Mutating a minibinder against a Proteus mirabilis TetR/AcrR regulator

The target is a TetR/AcrR family transcriptional regulator from Proteus mirabilis: MRECYLLQVKHAVQKLDEVPTYDDKWQELTALFSLCVDHIYQCKNELIPLQEVISVLGWKEWEEIDANILIPRIQHCVDILFAEKQICAYSPAIVVNLIYGFITHIAINLKNEASLPKEACSDFKAIFADFLIGVKQASPQRHHHMA

The starting design is a 94-residue minibinder: SKKKIPALALDIAELAHDLINKELSEKEIKEKLDETAKLLREYIKEVKNSPEKIGFKPLAGALAMYAFKVKEKQPEFISKEFQEAFEELEKLIN

Predicted starting complex, target first:
């Protein structure tokens, strides 16, 4: 169990490294999210159910492994957007935590295959796009482009 | 806009973040807990009313993580309304 999960993590890391660096960090966040969702869906029949992983590793060890791979890539993008004042109303921690939590719970719901039909990927991506719009709408600079 | 579910999730997370991390007066804690419970119930209603939007369920999971941390940080002030909203949220996400 543990060794099989670590191989899954290794494969996910290799996939994340394939996402290019974008000048537009909104596009990079979108690319990261889309890759995660597509990977989860492609591997849903091959993935070890997360409840089994947590029962072997424990919640803390699982979180430390998974967070150390994904969170740094999300954090990097959000920190740049915050430094560029494209995110103003919410702290980077809130934005990062919700993105990570959303991806994590998509993966958790994979254990319930009936609740993740093939159409789910487009719905997850649409909700994420609306989430990013919500983060942007709190920034005064965005309104100038809409007029 | 309260019509946009991701924006509602951001507002809930902001209230929860403040309850976990900021030095707040008793009045501020109670006000933020009441507002958090209200917004959680709105989110739960939207999930139940939109079964075709299956992504609302894992996003509810992200909110449940925040709500759990609020309960750990502010145990003396958790209202019945907050506890009921949290329990409904947990049922929603299994």
């Amino acid at each position: 169990m543990r060794e099989c999960y670590l191989l899954q993590v290794k494969h996910a890391v290799q996939k994340l490294d394939e996402v290019p660096t974008y000048d537009d960090k909104w596009q990079e966040l979108t690319a990261l999210f889309s890759l995660c969702v597509d990977h989860i869906y492609q591997c849903k029949n091959e993935l070890i159910p997360l409840q089994e992983v947590i029962s072997v590793l424990g919640w803390k060890e699982w979180e430390e492994i998974d967070a150390n791979i994904l969170i740094p890539r999300i954090q990097h993008c959000v920190d740049i957007l915050f430094a560029e004042k494209q995110i103003c109303a919410y702290s980077p921690a809130i934005v990062v935590n919700l993105i990570y939590g959303f991806i994590t719970h998509i993966a958790i719901n994979l254990k319930n295959e009936a609740s993740l039909p093939k159409e789910a990927c487009s719905d997850f991506k649409a909700i994420f796009a609306d989430f990013l719009i919500g983060v942007k709408q709190a920034s005064p600079q965005r309104h100038h482009h809409m007029a | 806009s309260k019509k946009k579910i991701p924006a509602l999730a951001l507002d809930i997370a902001e209230l929860a973040h403040d309850l976990i991390n900021k030095e707040l007066s008793e009045k501020e804690i109670k006000e933020k807990l009441d507002e958090t419970a209200k917004l959680l119930r709105e989110y739960i209603k939207e999930v139940k009313n939109s079964p075709e939007k299956i992504g609302f369920k894992p996003l509810a999971g992200a909110l449940a993580m925040y709500a759990f941390k609020v309960k750990e940080k502010q145990p003396e002030f958790i209202s019945k309304e907050f506890q009921e909203a949290f329990e409904e949220l947990e049922k929603l996400i299994n």

The site is mostly helical. Binder helix 1 lies along target Y90, I94, L98, D130 and F131, while helix 3 meets the target helix running through N97, G101, F102 and H105 and reaches D123, F124 and I127. All structures and rankings here are predictions about the interface, untested by experiment.

What happens when L10F puts an aromatic ring in helix 1? The mutant ranks worse than the start, which remains the working design. Both side chains lie against target Y90, L98, F131 and V135, and phenylalanine also reaches I94 and V95. However, binder D11 loses its hydrogen bond to target Y90, and binder E14 loses touch with that tyrosine too. The larger ring may push its neighbors out of place.

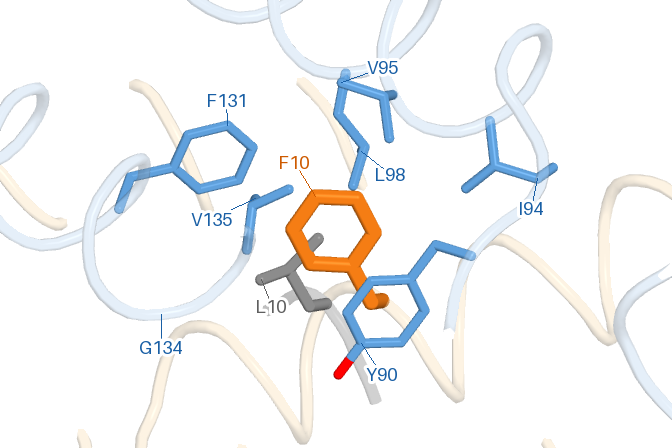
L10F is shown with the old side chain in gray, the new in orange, and target residues including Y90, L98 and F131 in blue. Here and below, any dashes link polar atoms that lie close in one sampled model; the text counts only contacts that most of the models share.

How does the charge reversal K53E in helix 3 fare? It ranks better and becomes the working design. The lysine only grazes target D123, and the glutamate has no lasting partner. Elsewhere, binder E14 gains a hydrogen bond to target H143 and binder K69 a salt bridge with target E63, while the binder backbone at I54 and G55 loses its hydrogen bonds to target D123. The benefit seems indirect.

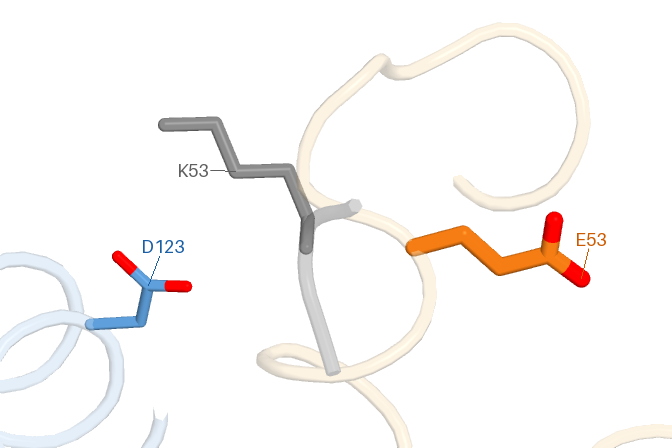
K53E is shown beside target D123.

Does S79D, in a binder loop, make a difference? The ranking is about the same, and the mutation is set aside. Neither serine nor aspartate makes steady contact with the target, so the added charge probably has little to act on.

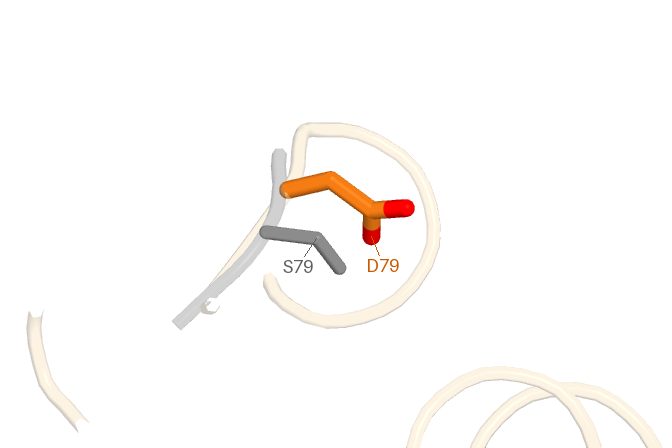
S79D is shown with no target residue close enough to draw.

What about S79T at the same position? This mutant ranks about level with the working design, so serine stays. Threonine also sits away from the target, and binder E14 loses its hydrogen bond to target H143 at no evident cost.

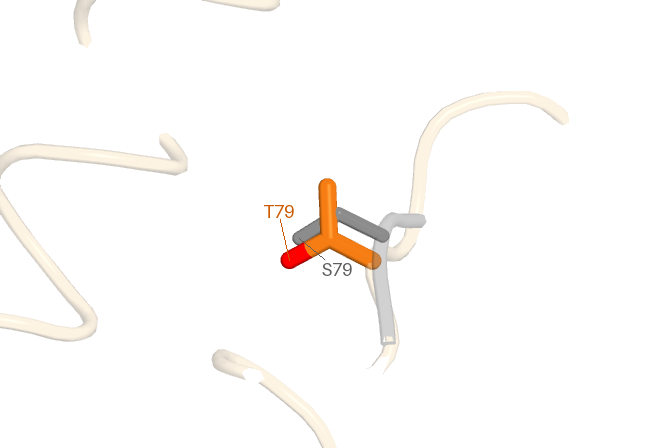
S79T is shown with no target residue in drawing range.

What follows when Y66F removes a hydroxyl from helix 3? The mutant ranks far worse and is dropped. Phenylalanine still rests against target N97 and L98, but it cannot form the tyrosine's hydrogen bond to N97. Since the ring contacts survive, that bond is the likely reason tyrosine suits this spot.

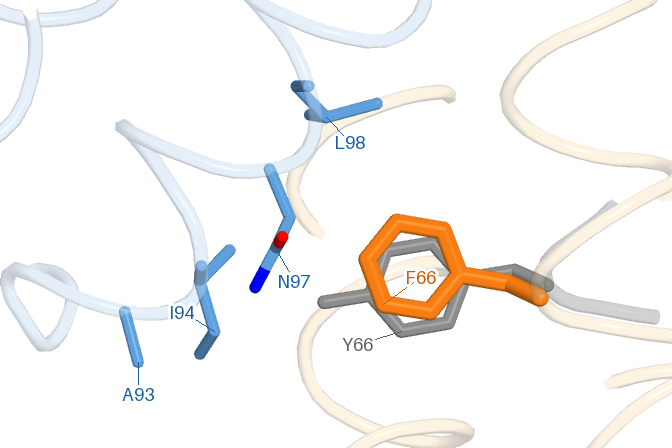
Y66F is shown with target A93, I94, N97 and L98.

How does helix 1 respond to A13W? The result ranks far worse, and alanine is kept. Its methyl group sits against target L98, whereas with tryptophan the binder cannot be placed reliably on the target. There are no new contacts to interpret, but a plausible reading is that the gap is too narrow for an indole ring.

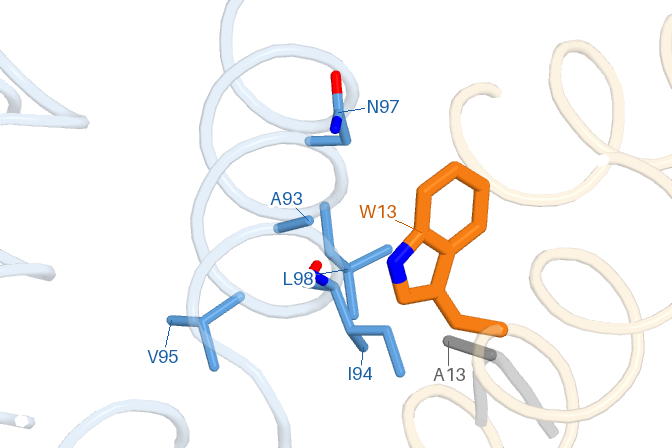
A13W is shown near target I94, N97 and L98.

Where does L59M, in helix 3, place the design? It ranks worse, so leucine remains. Leucine lightly brushes target L98 and F102, while methionine settles against F102 and F131, and binder D11 gains a salt bridge with target R142. Yet binder Y66 loses contact with target L98. That loss may outweigh the gains, though the contacts do not settle the matter.

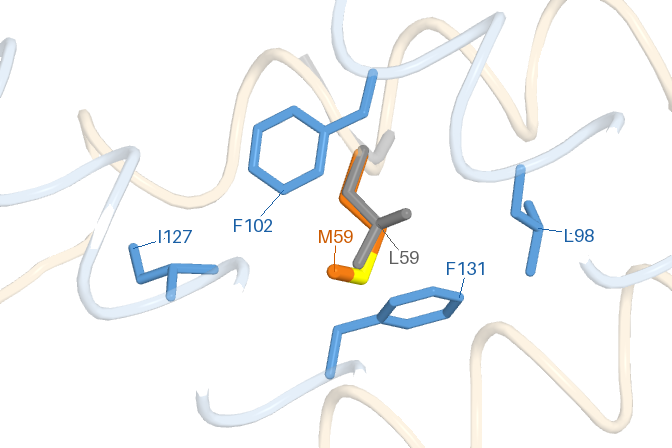
L59M is shown among target L98, F102, I127 and F131.

What does H17I do in helix 1? This mutant ranks far worse and is not carried forward. Histidine lies against target I94, and with isoleucine no dependable arrangement of the complex emerges. A branched side chain may fit poorly where a flat, polar ring sits, even beside a hydrophobic partner, but the cause is uncertain.

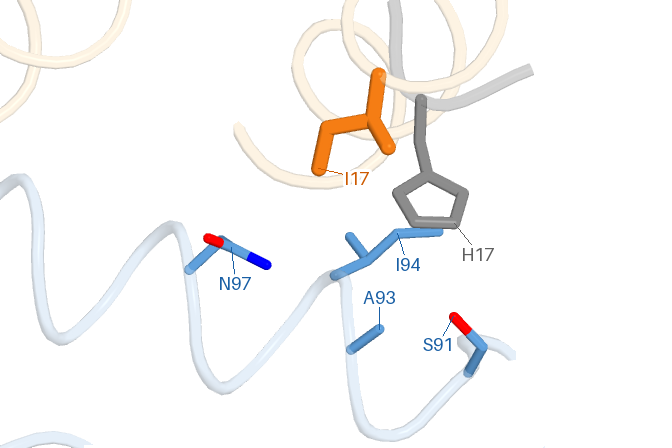
H17I is shown with target S91, A93, I94 and N97.

How does A62F in helix 3 compare? It ranks far worse, leaving the working design unchanged. Alanine nestles against target G101, whose lack of a side chain lets helices approach closely. The phenylalanine mutant yields no trustworthy model of the complex, probably because the ring has no room there.

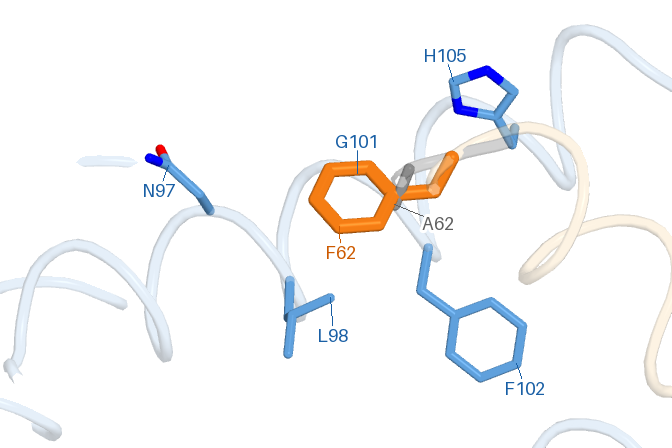
A62F is shown near target L98, G101, F102 and H105.

What comes of adding a hydroxyl to helix 1 with A9S? The ranking hardly moves, and alanine stays. Alanine just reaches target L98, and serine makes similarly faint contact with L98 and F131, so either small residue seems acceptable. The salt bridge between binder K69 and target E63 disappears without a clear penalty.

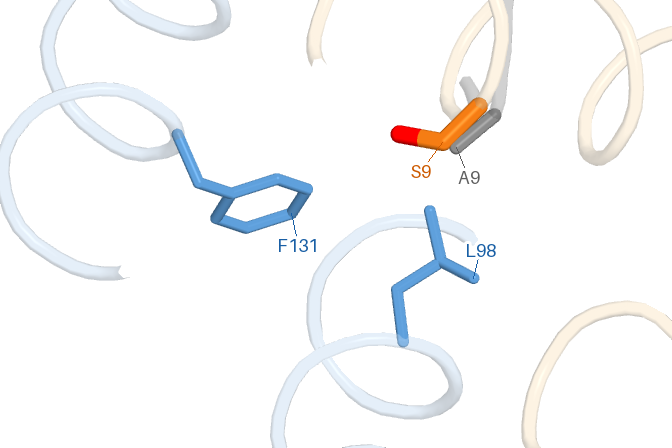
A9S is shown with target L98 and F131.

What is the effect of P58G in helix 3? The mutant ranks far worse, and proline is retained. Its ring fits among target F102, H105, I106 and F124, while glycine merely skims G101, F102 and H105. Binder K2 gains a salt bridge with target D130 and binder E52 meets target I127, but these apparently cannot make up for an emptied hydrophobic pocket and a looser backbone.

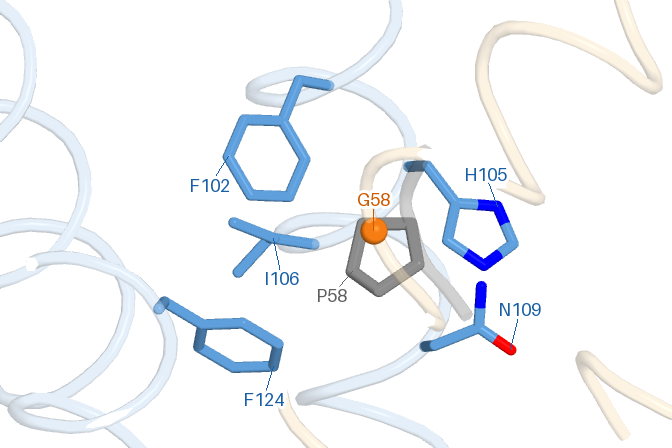
P58G is shown among target F102, H105, I106, N109 and F124.

How does K3P, at the start of helix 1, turn out? It ranks better and joins K53E in the working design. Lysine has no stable contact, whereas proline lies against target D130 and I133, and binder L10 now meets target G134. Proline is often comfortable in a helix's first turn and may supply a compact, rigid contact here. The gain comes despite the loss of the links from binder E14 to target H143 and binder K69 to target E63.

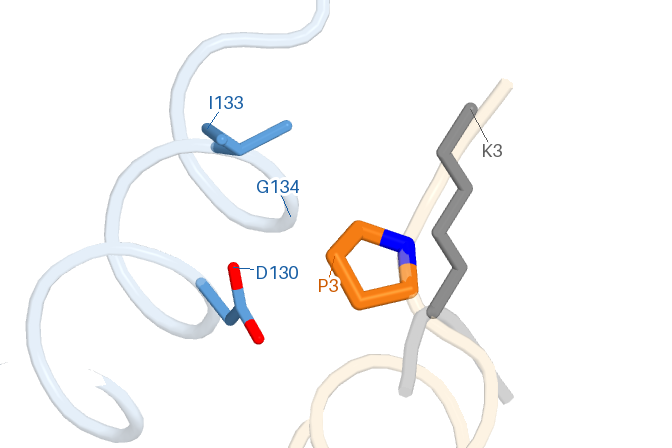
K3P is shown with target D130, I133 and G134.

What happens when D11L swaps a charge in helix 1 for a hydrophobic group? The design ranks far worse, so aspartate stays. Its carboxylate accepts a hydrogen bond from target Y90, a residue that leucine only grazes. Losing that bond probably explains the drop, which occurs even though binder E52 is no longer near the like charge of target D123.

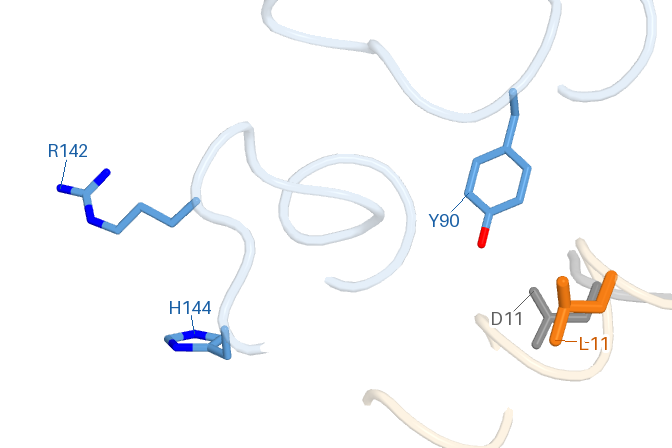
D11L is shown with target Y90, R142 and H144.

Does A60G in helix 3 shift the ranking? The mutant ranks better and is adopted as the working design. Neither residue holds a contact with the target, but binder L59 now rests against target F102, binder A62 reaches target L98, and binder I93 gains a backbone hydrogen bond to target H105. Glycine usually costs helix stability, but here it may let the neighboring residues seat more closely.

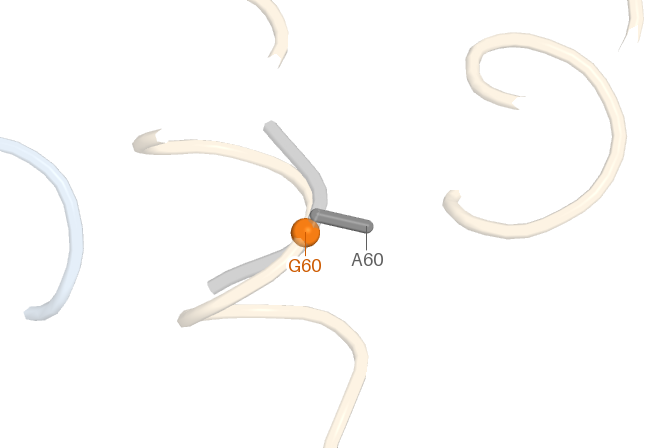
A60G is shown with no target residue near enough to include.

Where does P6F, in helix 1, leave the design? It ranks better, and the mutation is kept. Proline touches target D130 and F131, and phenylalanine keeps both while extending to I127, plausibly covering more of this largely hydrophobic patch. The surroundings also shift: binder K2 forms a salt bridge with target D130 and binder E52 meets target I127, while binder P3 gives up its contacts with target D130 and I133.

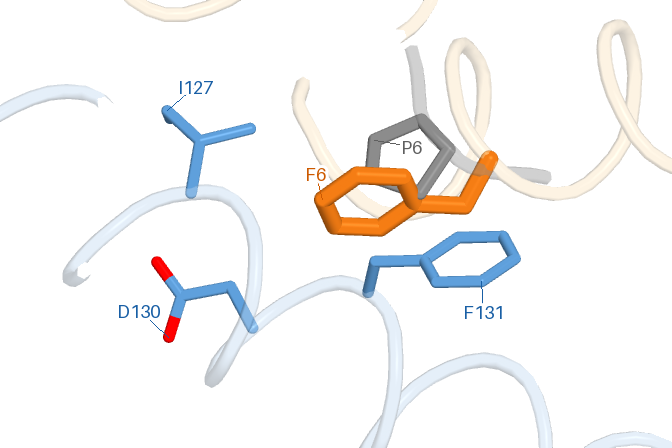
P6F is shown with target I127, D130 and F131.

The best design overall carries K3P, P6F, K53E and A60G, ranks far better than the start, and has a confidently predicted interface: SKPKIFALALDIAELAHDLINKELSEKEIKEKLDETAKLLREYIKEVKNSPEEIGFKPLGGALAMYAFKVKEKQPEFISKEFQEAFEELEKLIN

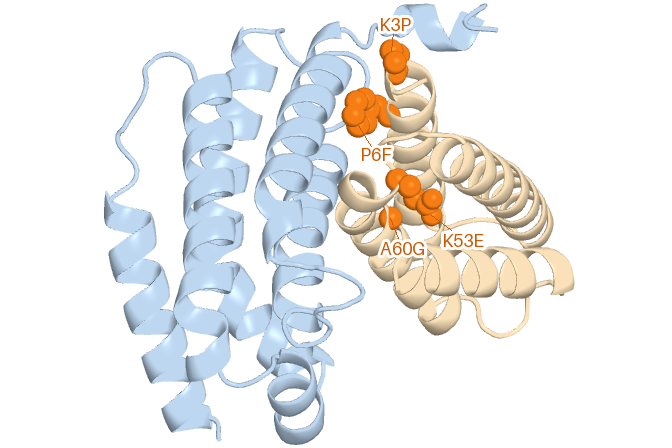
The final complex is shown with the target in pale blue, the binder in pale orange, and side chains that differ from the start as orange spheres.

Against this target, the predictions favor hydrophobic side chains matched to the space available. On the binder, that means phenylalanine at position 6 over target I127 and F131, proline at 58 against target F102, I106 and F124, leucine over phenylalanine at 10, and leucine over methionine at 59. Binder positions 13 and 62, facing target L98 and G101, do better small, and position 17 prefers histidine to isoleucine. The polar contacts that appear to matter most are the hydrogen bonds from binder D11 to target Y90 and from binder Y66 to target N97.

The predictions also favor binder P3, E53 and G60, probably for indirect reasons, since none has a steady target contact in the final complex. They weigh against forcing large rings into tight gaps, emptying the pocket around binder P58, and trading the hydrogen-bonding groups of binder D11 or Y66 for purely hydrophobic ones.